Mutating a minibinder against large ribosomal subunit protein uL18

Target, large ribosomal subunit protein uL18: MSGFKSSEKRRQSRLSRKVRLRKKIKGTEERPRLAIFRSSKHIYAQLIDDTSHSVICASSTCAKDFESEGSTGNVLSAKKVGETLGERAKAKGFHKVVFDKGGFRYHGRVKALADAAREAGLEF

Starting binder: SREQARWFIAQVIEELDAGLLDIEKAAELVADQPILRRALRAYMRENPQPSPNARELDRLVRRLEAQQ

Computed backbone of the complex, before any changes:
Amino acid sequence: MSGFKSSEKRRQSRLSRKVRLRKKIKGTEERPRLAIFRSSKHIYAQLIDDTSHSVICASSTCAKDFESEGSTGNVLSAKKVGETLGERAKAKGFHKVVFDKGGFRYHGRVKALADAAREAGLEF
Amino acid sequence: SREQARWFIAQVIEELDAGLLDIEKAAELVADQPILRRALRAYMRENPQPSPNARELDRLVRRLEAQQ
Repeated sequence: MSGFKSSEKRRQSRLSRKVRLRKKIKGTEERPRLAIFRSSKHIYAQLIDDTSHSVICASSTCAKDFESEGSTGNVLSAKKVGETLGERAKAKGFHKVVFDKGGFRYHGRVKALADAAREAGLEF
Repeated sequence: SREQARWFIAQVIEELDAGLLDIEKAAELVADQPILRRALRAYMRENPQPSPNARELDRLVRRLEAQQ
């Protein structure tokens, strides 16, 4: 029986787990998180306010209105995704972000997306 | 991370329900990564009445996984 574990003890356990999780990149209302996911054929970027659990805007090669001049899995398409994300973020009044490349290396499509977002006016 | 994958799945489904994403392309993105496949399965377990798009996404991802 573990009935001696009071509600205070359970709260302490939850706080301990919360402390271990604090080291992850977090976005805020003032500096939302630019998160990236990609596959061999697609790249998806979103701007997230982690404090309100809200997606501010997103851009991807998966969008119904995305037009590519070739493969959706190339650097040119990643650049277009980054440009669109930057434009959408600025239209909503966001300029500063925290970049979360999600364990992907900073080169190729990931770099192209990030560079285009900066060229569109995002700071990070 | 597992938390980020869960968030991503929820957002993809929301965008599908809003008519913003091509479901086949979304399924290709999700199916390519084991962490995203696991997050989708968790989403489906936690939502006993998921939207039609969530159900179709799950079906397509499972089909693509089986073809690998």

All structures and binding changes here are computed predictions, not measurements.

1. Together, p.Ser1Tyr and p.Leu29Phe make predicted binding weaker. Binder Leu29, in helix 2, nestles among target Arg38, Ser39, His42, Tyr44 and Cys62. Phenylalanine keeps these neighbours and reaches target Phe37, but binder Leu36 loses its contact with that ring. The new N-terminal tyrosine finds no lasting partner. Crowding at position 29 is plausible, though either mutation could be responsible.

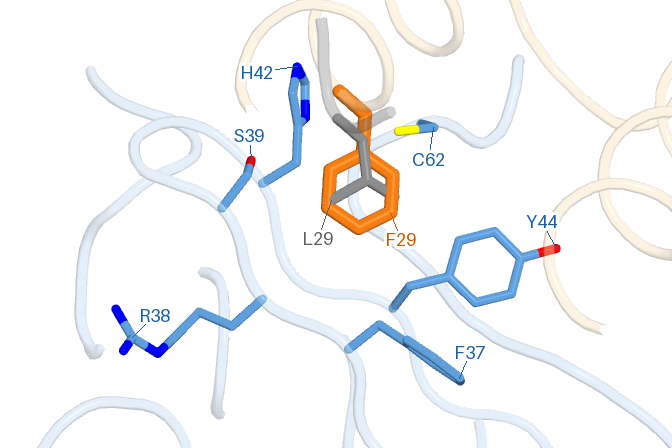
Close-up of p.Leu29Phe, with the old side chain gray, the new one orange, and target residues including Phe37, His42 and Tyr44 blue. Dashes in these pictures mark polar contacts in a single prediction; some don't hold up in repeat predictions, and the text doesn't count them.

2. The modelled interaction between the target and the p.Asp22Asn variant suffers. This binder loop residue hydrogen bonds to target Cys62, backbone to backbone, and asparagine preserves the bond. Binder Glu28 even gains a contact with target Lys41. The contacts don't explain the loss, although the missing negative charge may matter.

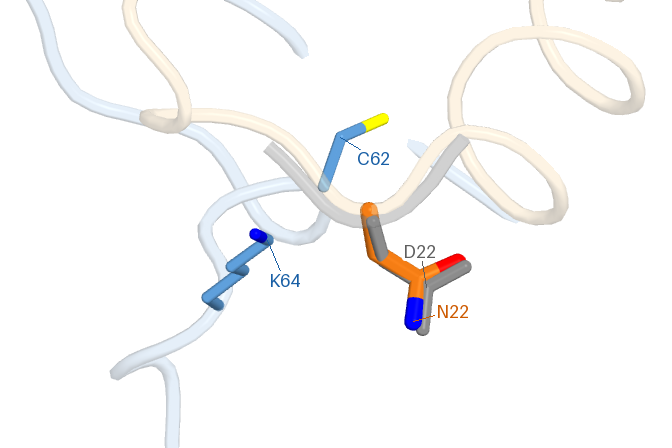
The p.Asp22Asn site beside target Cys62 and Lys64.

3. Applied to the starting binder, p.Leu29Arg is predicted to yield a much looser binder. The variant cannot be placed reliably, so its contacts are unknown. A long, charged side chain probably fits poorly where leucine lay against target His42, Tyr44 and Cys62, especially with target Arg38 nearby.

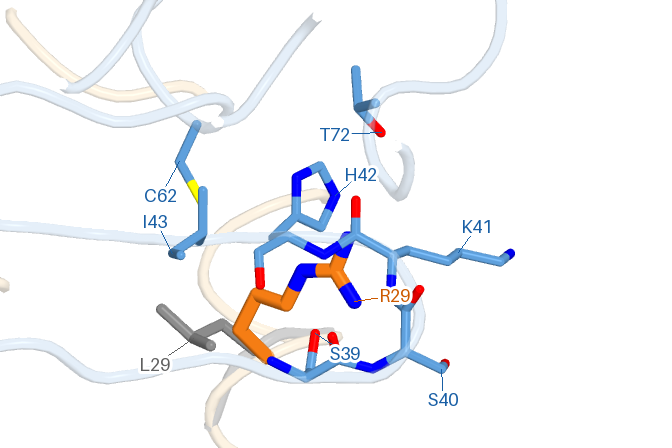
The p.Leu29Arg variant laid onto the earlier pose, near target Ser39, Lys41, His42 and Cys62.

4. Combining p.Leu20Gln and p.Lys25Tyr makes computed binding much weaker. In the current lead, loop residue Leu20 shares a backbone hydrogen bond with target Lys64, while Lys25 in helix 2 rests against target His42 and Cys62. No dependable arrangement emerges for the variant. A rigid ring may be a poor substitute for flexible, charged lysine, but the two mutations cannot be separated.

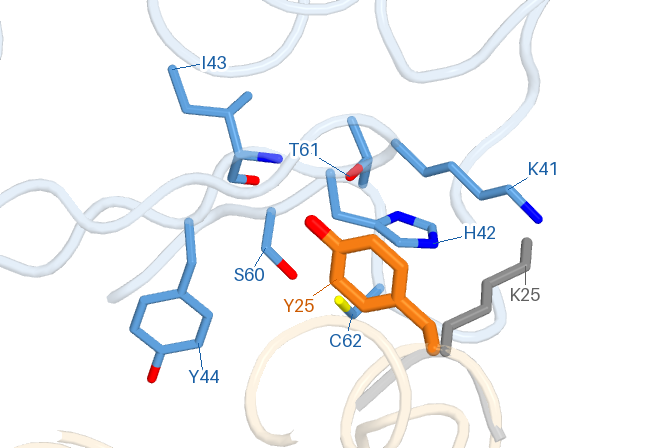
The p.Lys25Tyr mutation overlaid on the earlier pose, with target His42, Tyr44 and Cys62.

5. The predicted interaction with the p.Pro48Gly variant suffers badly. Binder Pro48 lies in a loop with no persistent target contact, yet the variant has no trustworthy docked structure. Proline restricts the backbone and glycine frees it, so this loop may help hold the binding helices in place.

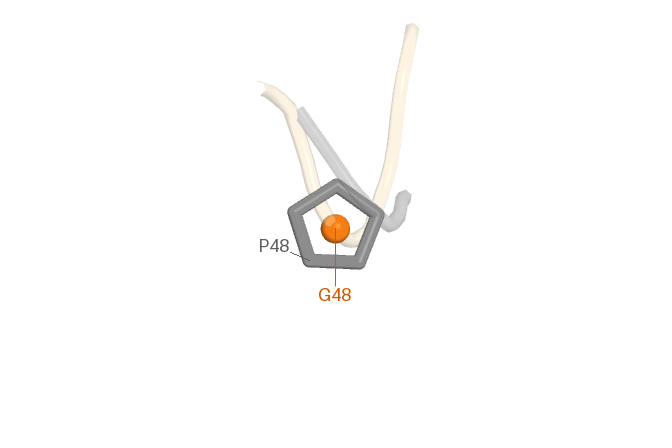
The p.Pro48Gly variant laid onto the earlier pose, with no target residue close enough to draw.

6. Introducing p.Arg2Glu yields a binder predicted to be about equivalent to the current lead. Neither side chain engages the target steadily from this spot at the start of helix 1, which probably explains why reversing the charge matters so little. The starting design stays.

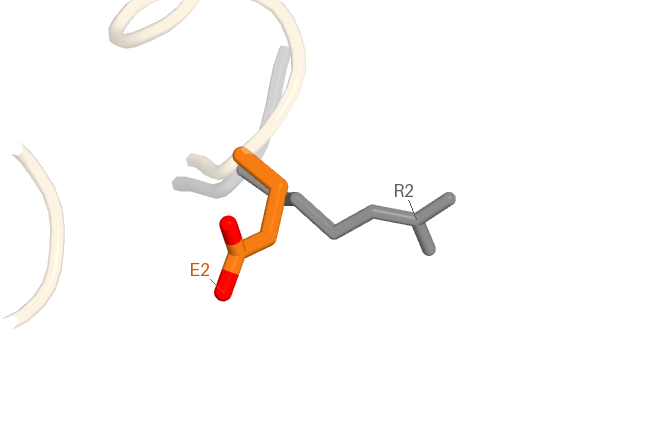
The p.Arg2Glu site, with no target residue within drawing range.

7. Pairing p.Glu15Trp with p.Asp22Leu makes modelled binding weaker. Binder Glu15, in helix 1, hydrogen bonds to target Tyr44, whereas tryptophan simply leans on that tyrosine and target Ala58. Binder Leu22 retains the backbone bond to target Cys62 and adds contact with target Lys64. The extra nonpolar surface seems not to repay losing a hydrogen bond and two negative charges, though each mutation's share is unknown.

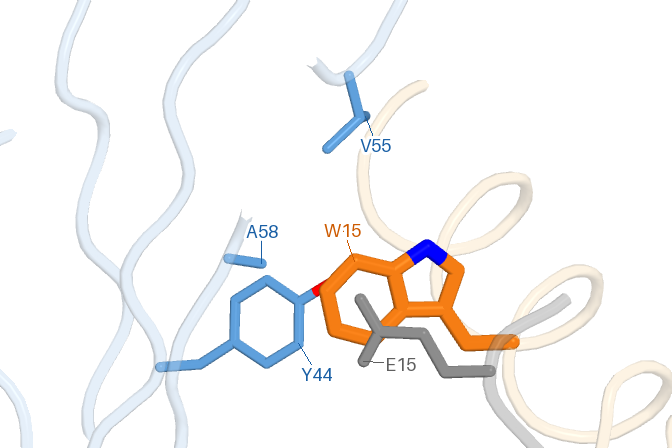
The p.Glu15Trp site with target Tyr44, Val55 and Ala58.

8. The computed interaction between the target and the p.Leu21Glu variant suffers. In the binder's loop, Leu21 lies against target Cys62 and Ala63, but where the glutamate would sit is uncertain. Partly burying a carboxylate means stripping away water, a likely penalty at a site that accommodates leucine.

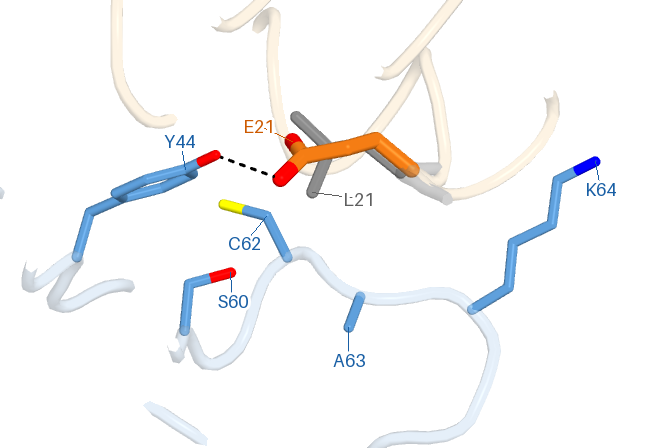
The p.Leu21Glu site near target Tyr44, Cys62 and Ala63.

9. Applied to the starting design, p.Trp7Leu yields a tighter predicted binder and becomes the current lead. Binder Trp7, in helix 1, rests on target His53, which leucine only grazes. Reduced contact doesn't explain a gain, but the smaller side chain may let the helix settle more comfortably on the target's strands.

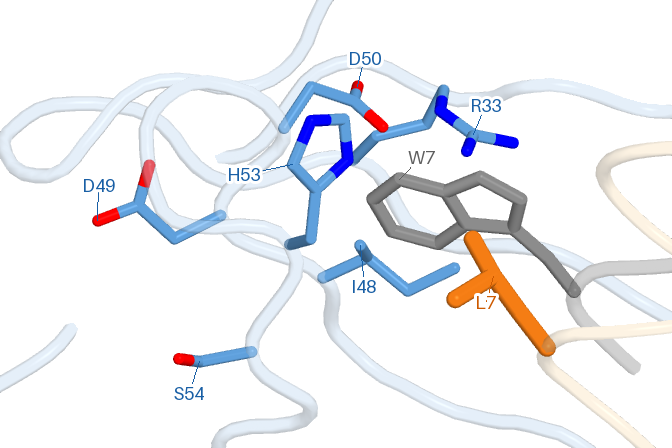
The p.Trp7Leu site among target Arg33, Ile48 and His53.

10. Adding p.Gln4Asp and p.Lys25Arg makes predicted binding stronger, and both are carried forward. In helix 1, position 4 stays against target Phe37 and trades a hydrogen bond to target Asp100 for a salt bridge with target Arg33, despite the like charges of target Asp50 and Asp100 close by. Binder Arg25 keeps lysine's contacts, while its guanidinium group, rich in hydrogen bond donors, reaches the backbone of target Thr61, Ala63 and Phe66. Binder Glu28 also gains a salt bridge with target Lys41. Either mutation, or both, could supply the gain.

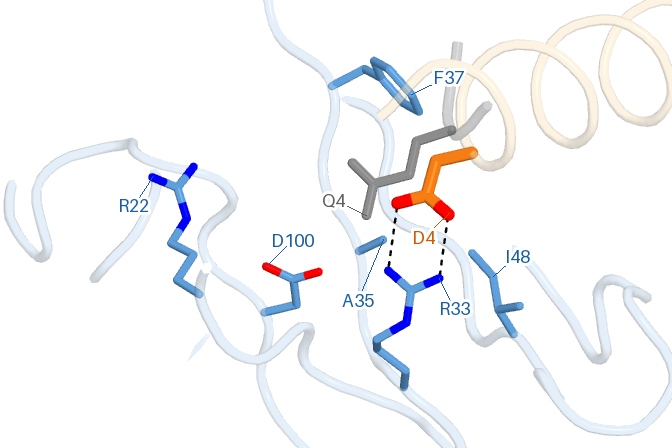
The p.Gln4Asp site with target Arg33, Phe37 and Asp100.

11. The modelled interaction with the variant carrying p.Glu3His and p.Gly19Tyr is essentially unaffected. In helix 1, histidine meets target His53 where glutamate had no regular partner. In the binder's loop, tyrosine only brushes target Lys64, as glycine did. These seem to be peripheral positions, and neither mutation is kept.

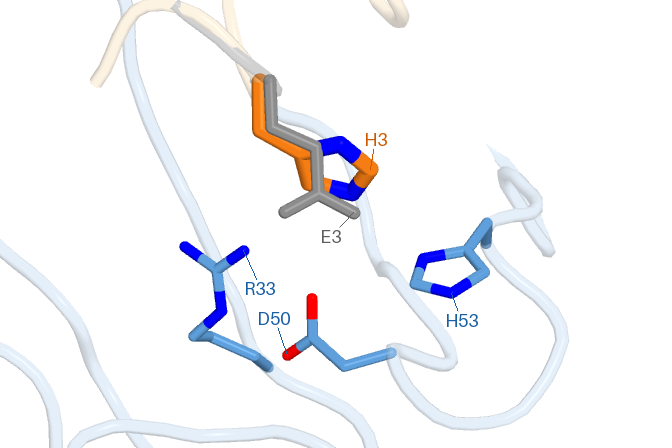
The p.Glu3His site near target Arg33, Asp50 and His53.

12. Introducing p.Leu29Val yields a binder expected to roughly match the current lead, which stays. The shorter valine retains only target His42 among leucine's partners, and the salt bridge from binder Glu28 to target Lys41 disappears. That these losses cost so little suggests that a compact aliphatic group suffices here, even without filling the site.

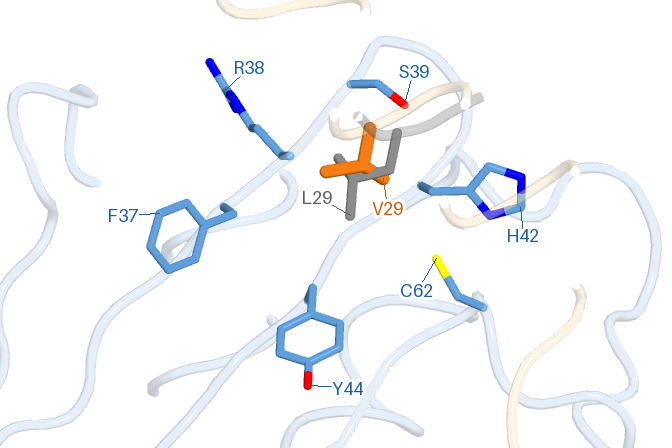
The p.Leu29Val site with target Ser39, His42, Tyr44 and Cys62.

13. The p.Gln33Glu mutation makes no appreciable difference to predicted binding and is not kept. Binder Gln33, in the loop after helix 2, hydrogen bonds to the backbone of target Arg38. Glutamate lacks the amide donor and merely rests against that residue, without a salt bridge. The original bond appears dispensable, or the new contact offsets it.

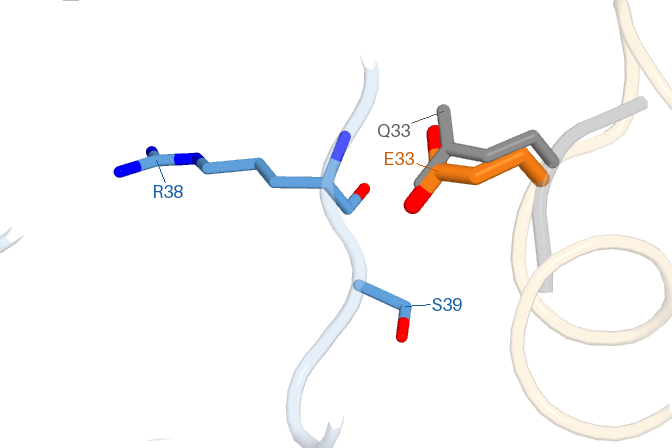
The p.Gln33Glu site beside target Arg38 and Ser39.

14. The computed interaction with the variant combining p.Val12Met and p.Gly19Asp suffers. Binder Val12, in helix 1, touches target Tyr44, a contact that methionine loses. Binder Asp19 forms a salt bridge with target Lys64, which glycine hardly reached, while binder Leu7 leaves target His53 and meets target Val55. Disturbed helix packing may outweigh the new charge pair, though neither mutation is tested alone.

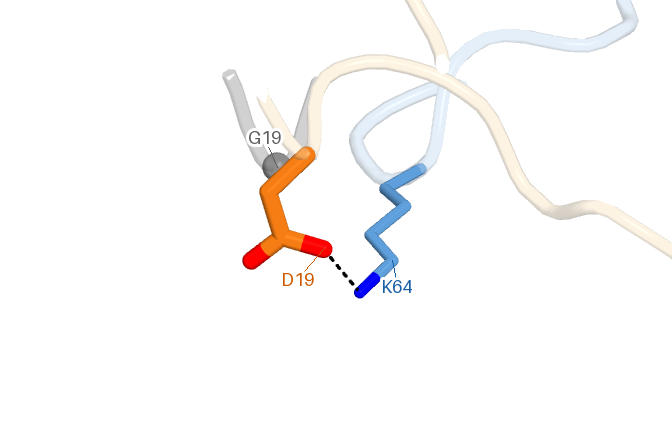
The p.Gly19Asp site next to target Lys64.

15. Applied to the current lead, p.Leu36Tyr yields a far tighter predicted binder and is carried forward. From helix 3, leucine contacts target Phe37. Tyrosine preserves that contact and adds a hydrogen bond to the backbone of target Arg38. A ring tipped with a hydroxyl plausibly suits this patch, where an aromatic side chain adjoins available strand backbone. Binder Leu7 and Glu15 also gain packing against target Val55 and Tyr44, respectively.

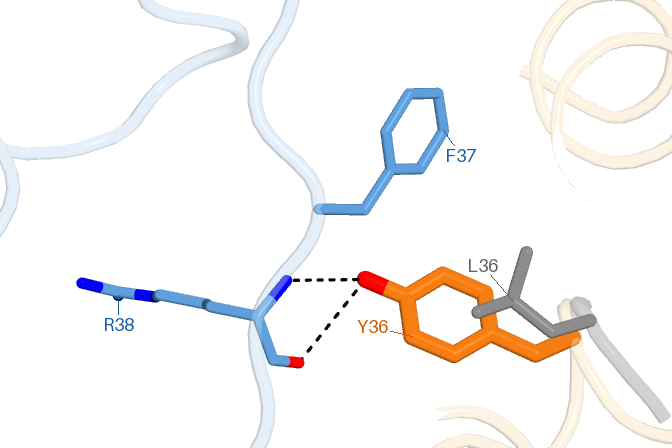
The p.Leu36Tyr site with target Phe37 and Arg38.

16. The modelled interaction with the variant bearing p.Gln11Asn and p.Gln49Glu is about unchanged, so neither is kept. In helix 1, asparagine maintains glutamine's contact with target Val55 and adds a hydrogen bond to target Tyr44. Binder loop position 49 has no consistent target contact either way. The new bond may do little more than replace one to water.

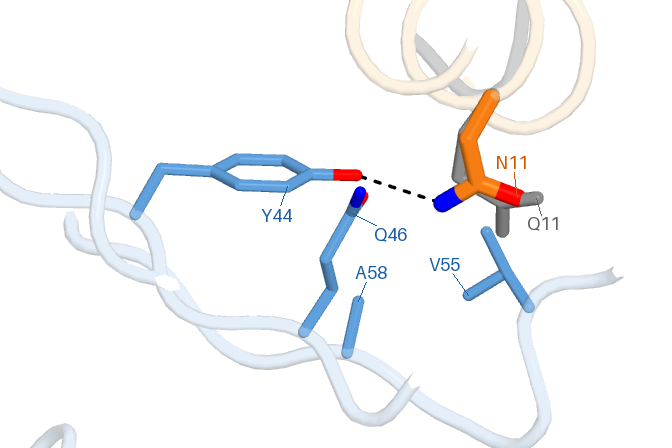
The p.Gln11Asn site among target Tyr44, Gln46 and Val55.

The best design overall carries p.Gln4Asp, p.Trp7Leu, p.Lys25Arg and p.Leu36Tyr. Its interface is modelled with confidence, and its predicted binding is far stronger than that of the starting design.

Final binder: SREDARLFIAQVIEELDAGLLDIERAAELVADQPIYRRALRAYMRENPQPSPNARELDRLVRRLEAQQ

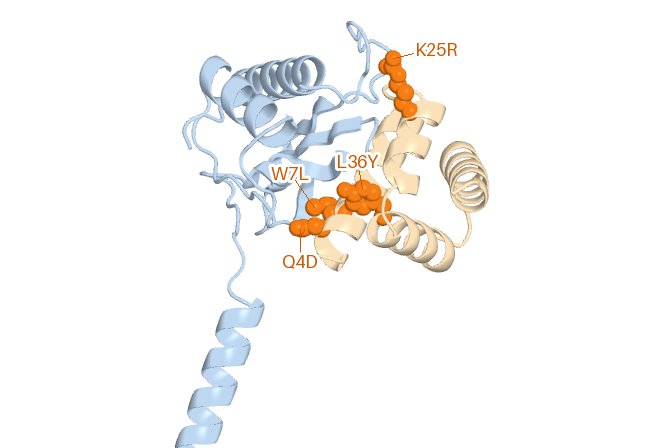
The whole final complex, with the target pale blue, the binder pale orange, and side chains that differ from the start as orange spheres.

The predictions favor a binder that covers target Phe37, Tyr44, Ile48 and Val55 with nonpolar surface and hydrogen bonds to the target's backbone nearby. The clearest preference is tyrosine at binder position 36, which does both. In helix 1, leucine is favored over tryptophan at 7, alongside the retained Phe8 and Val12 for packing and Glu15 for its bond to target Tyr44. Aspartate at 4 and arginine at 25 are favored as a pair, facing target Arg33 and the backbone of the target loop from Thr61 to Phe66. Binder positions 20 to 22 run along that same loop, with leucine preferred at 21 and aspartate at 22. Position 29 suits leucine or valine.

The predictions argue against arginine at binder position 29, glutamate at 21, asparagine at 22 and glycine in place of Pro48. Aromatics at 15, 25 and 29 and methionine at 12 are also suspect, though each appears only with a second mutation. Added contacts from positions 3, 11 and 19 bring no predicted gain in the combinations tried, so a new contact alone is weak grounds for keeping a mutation.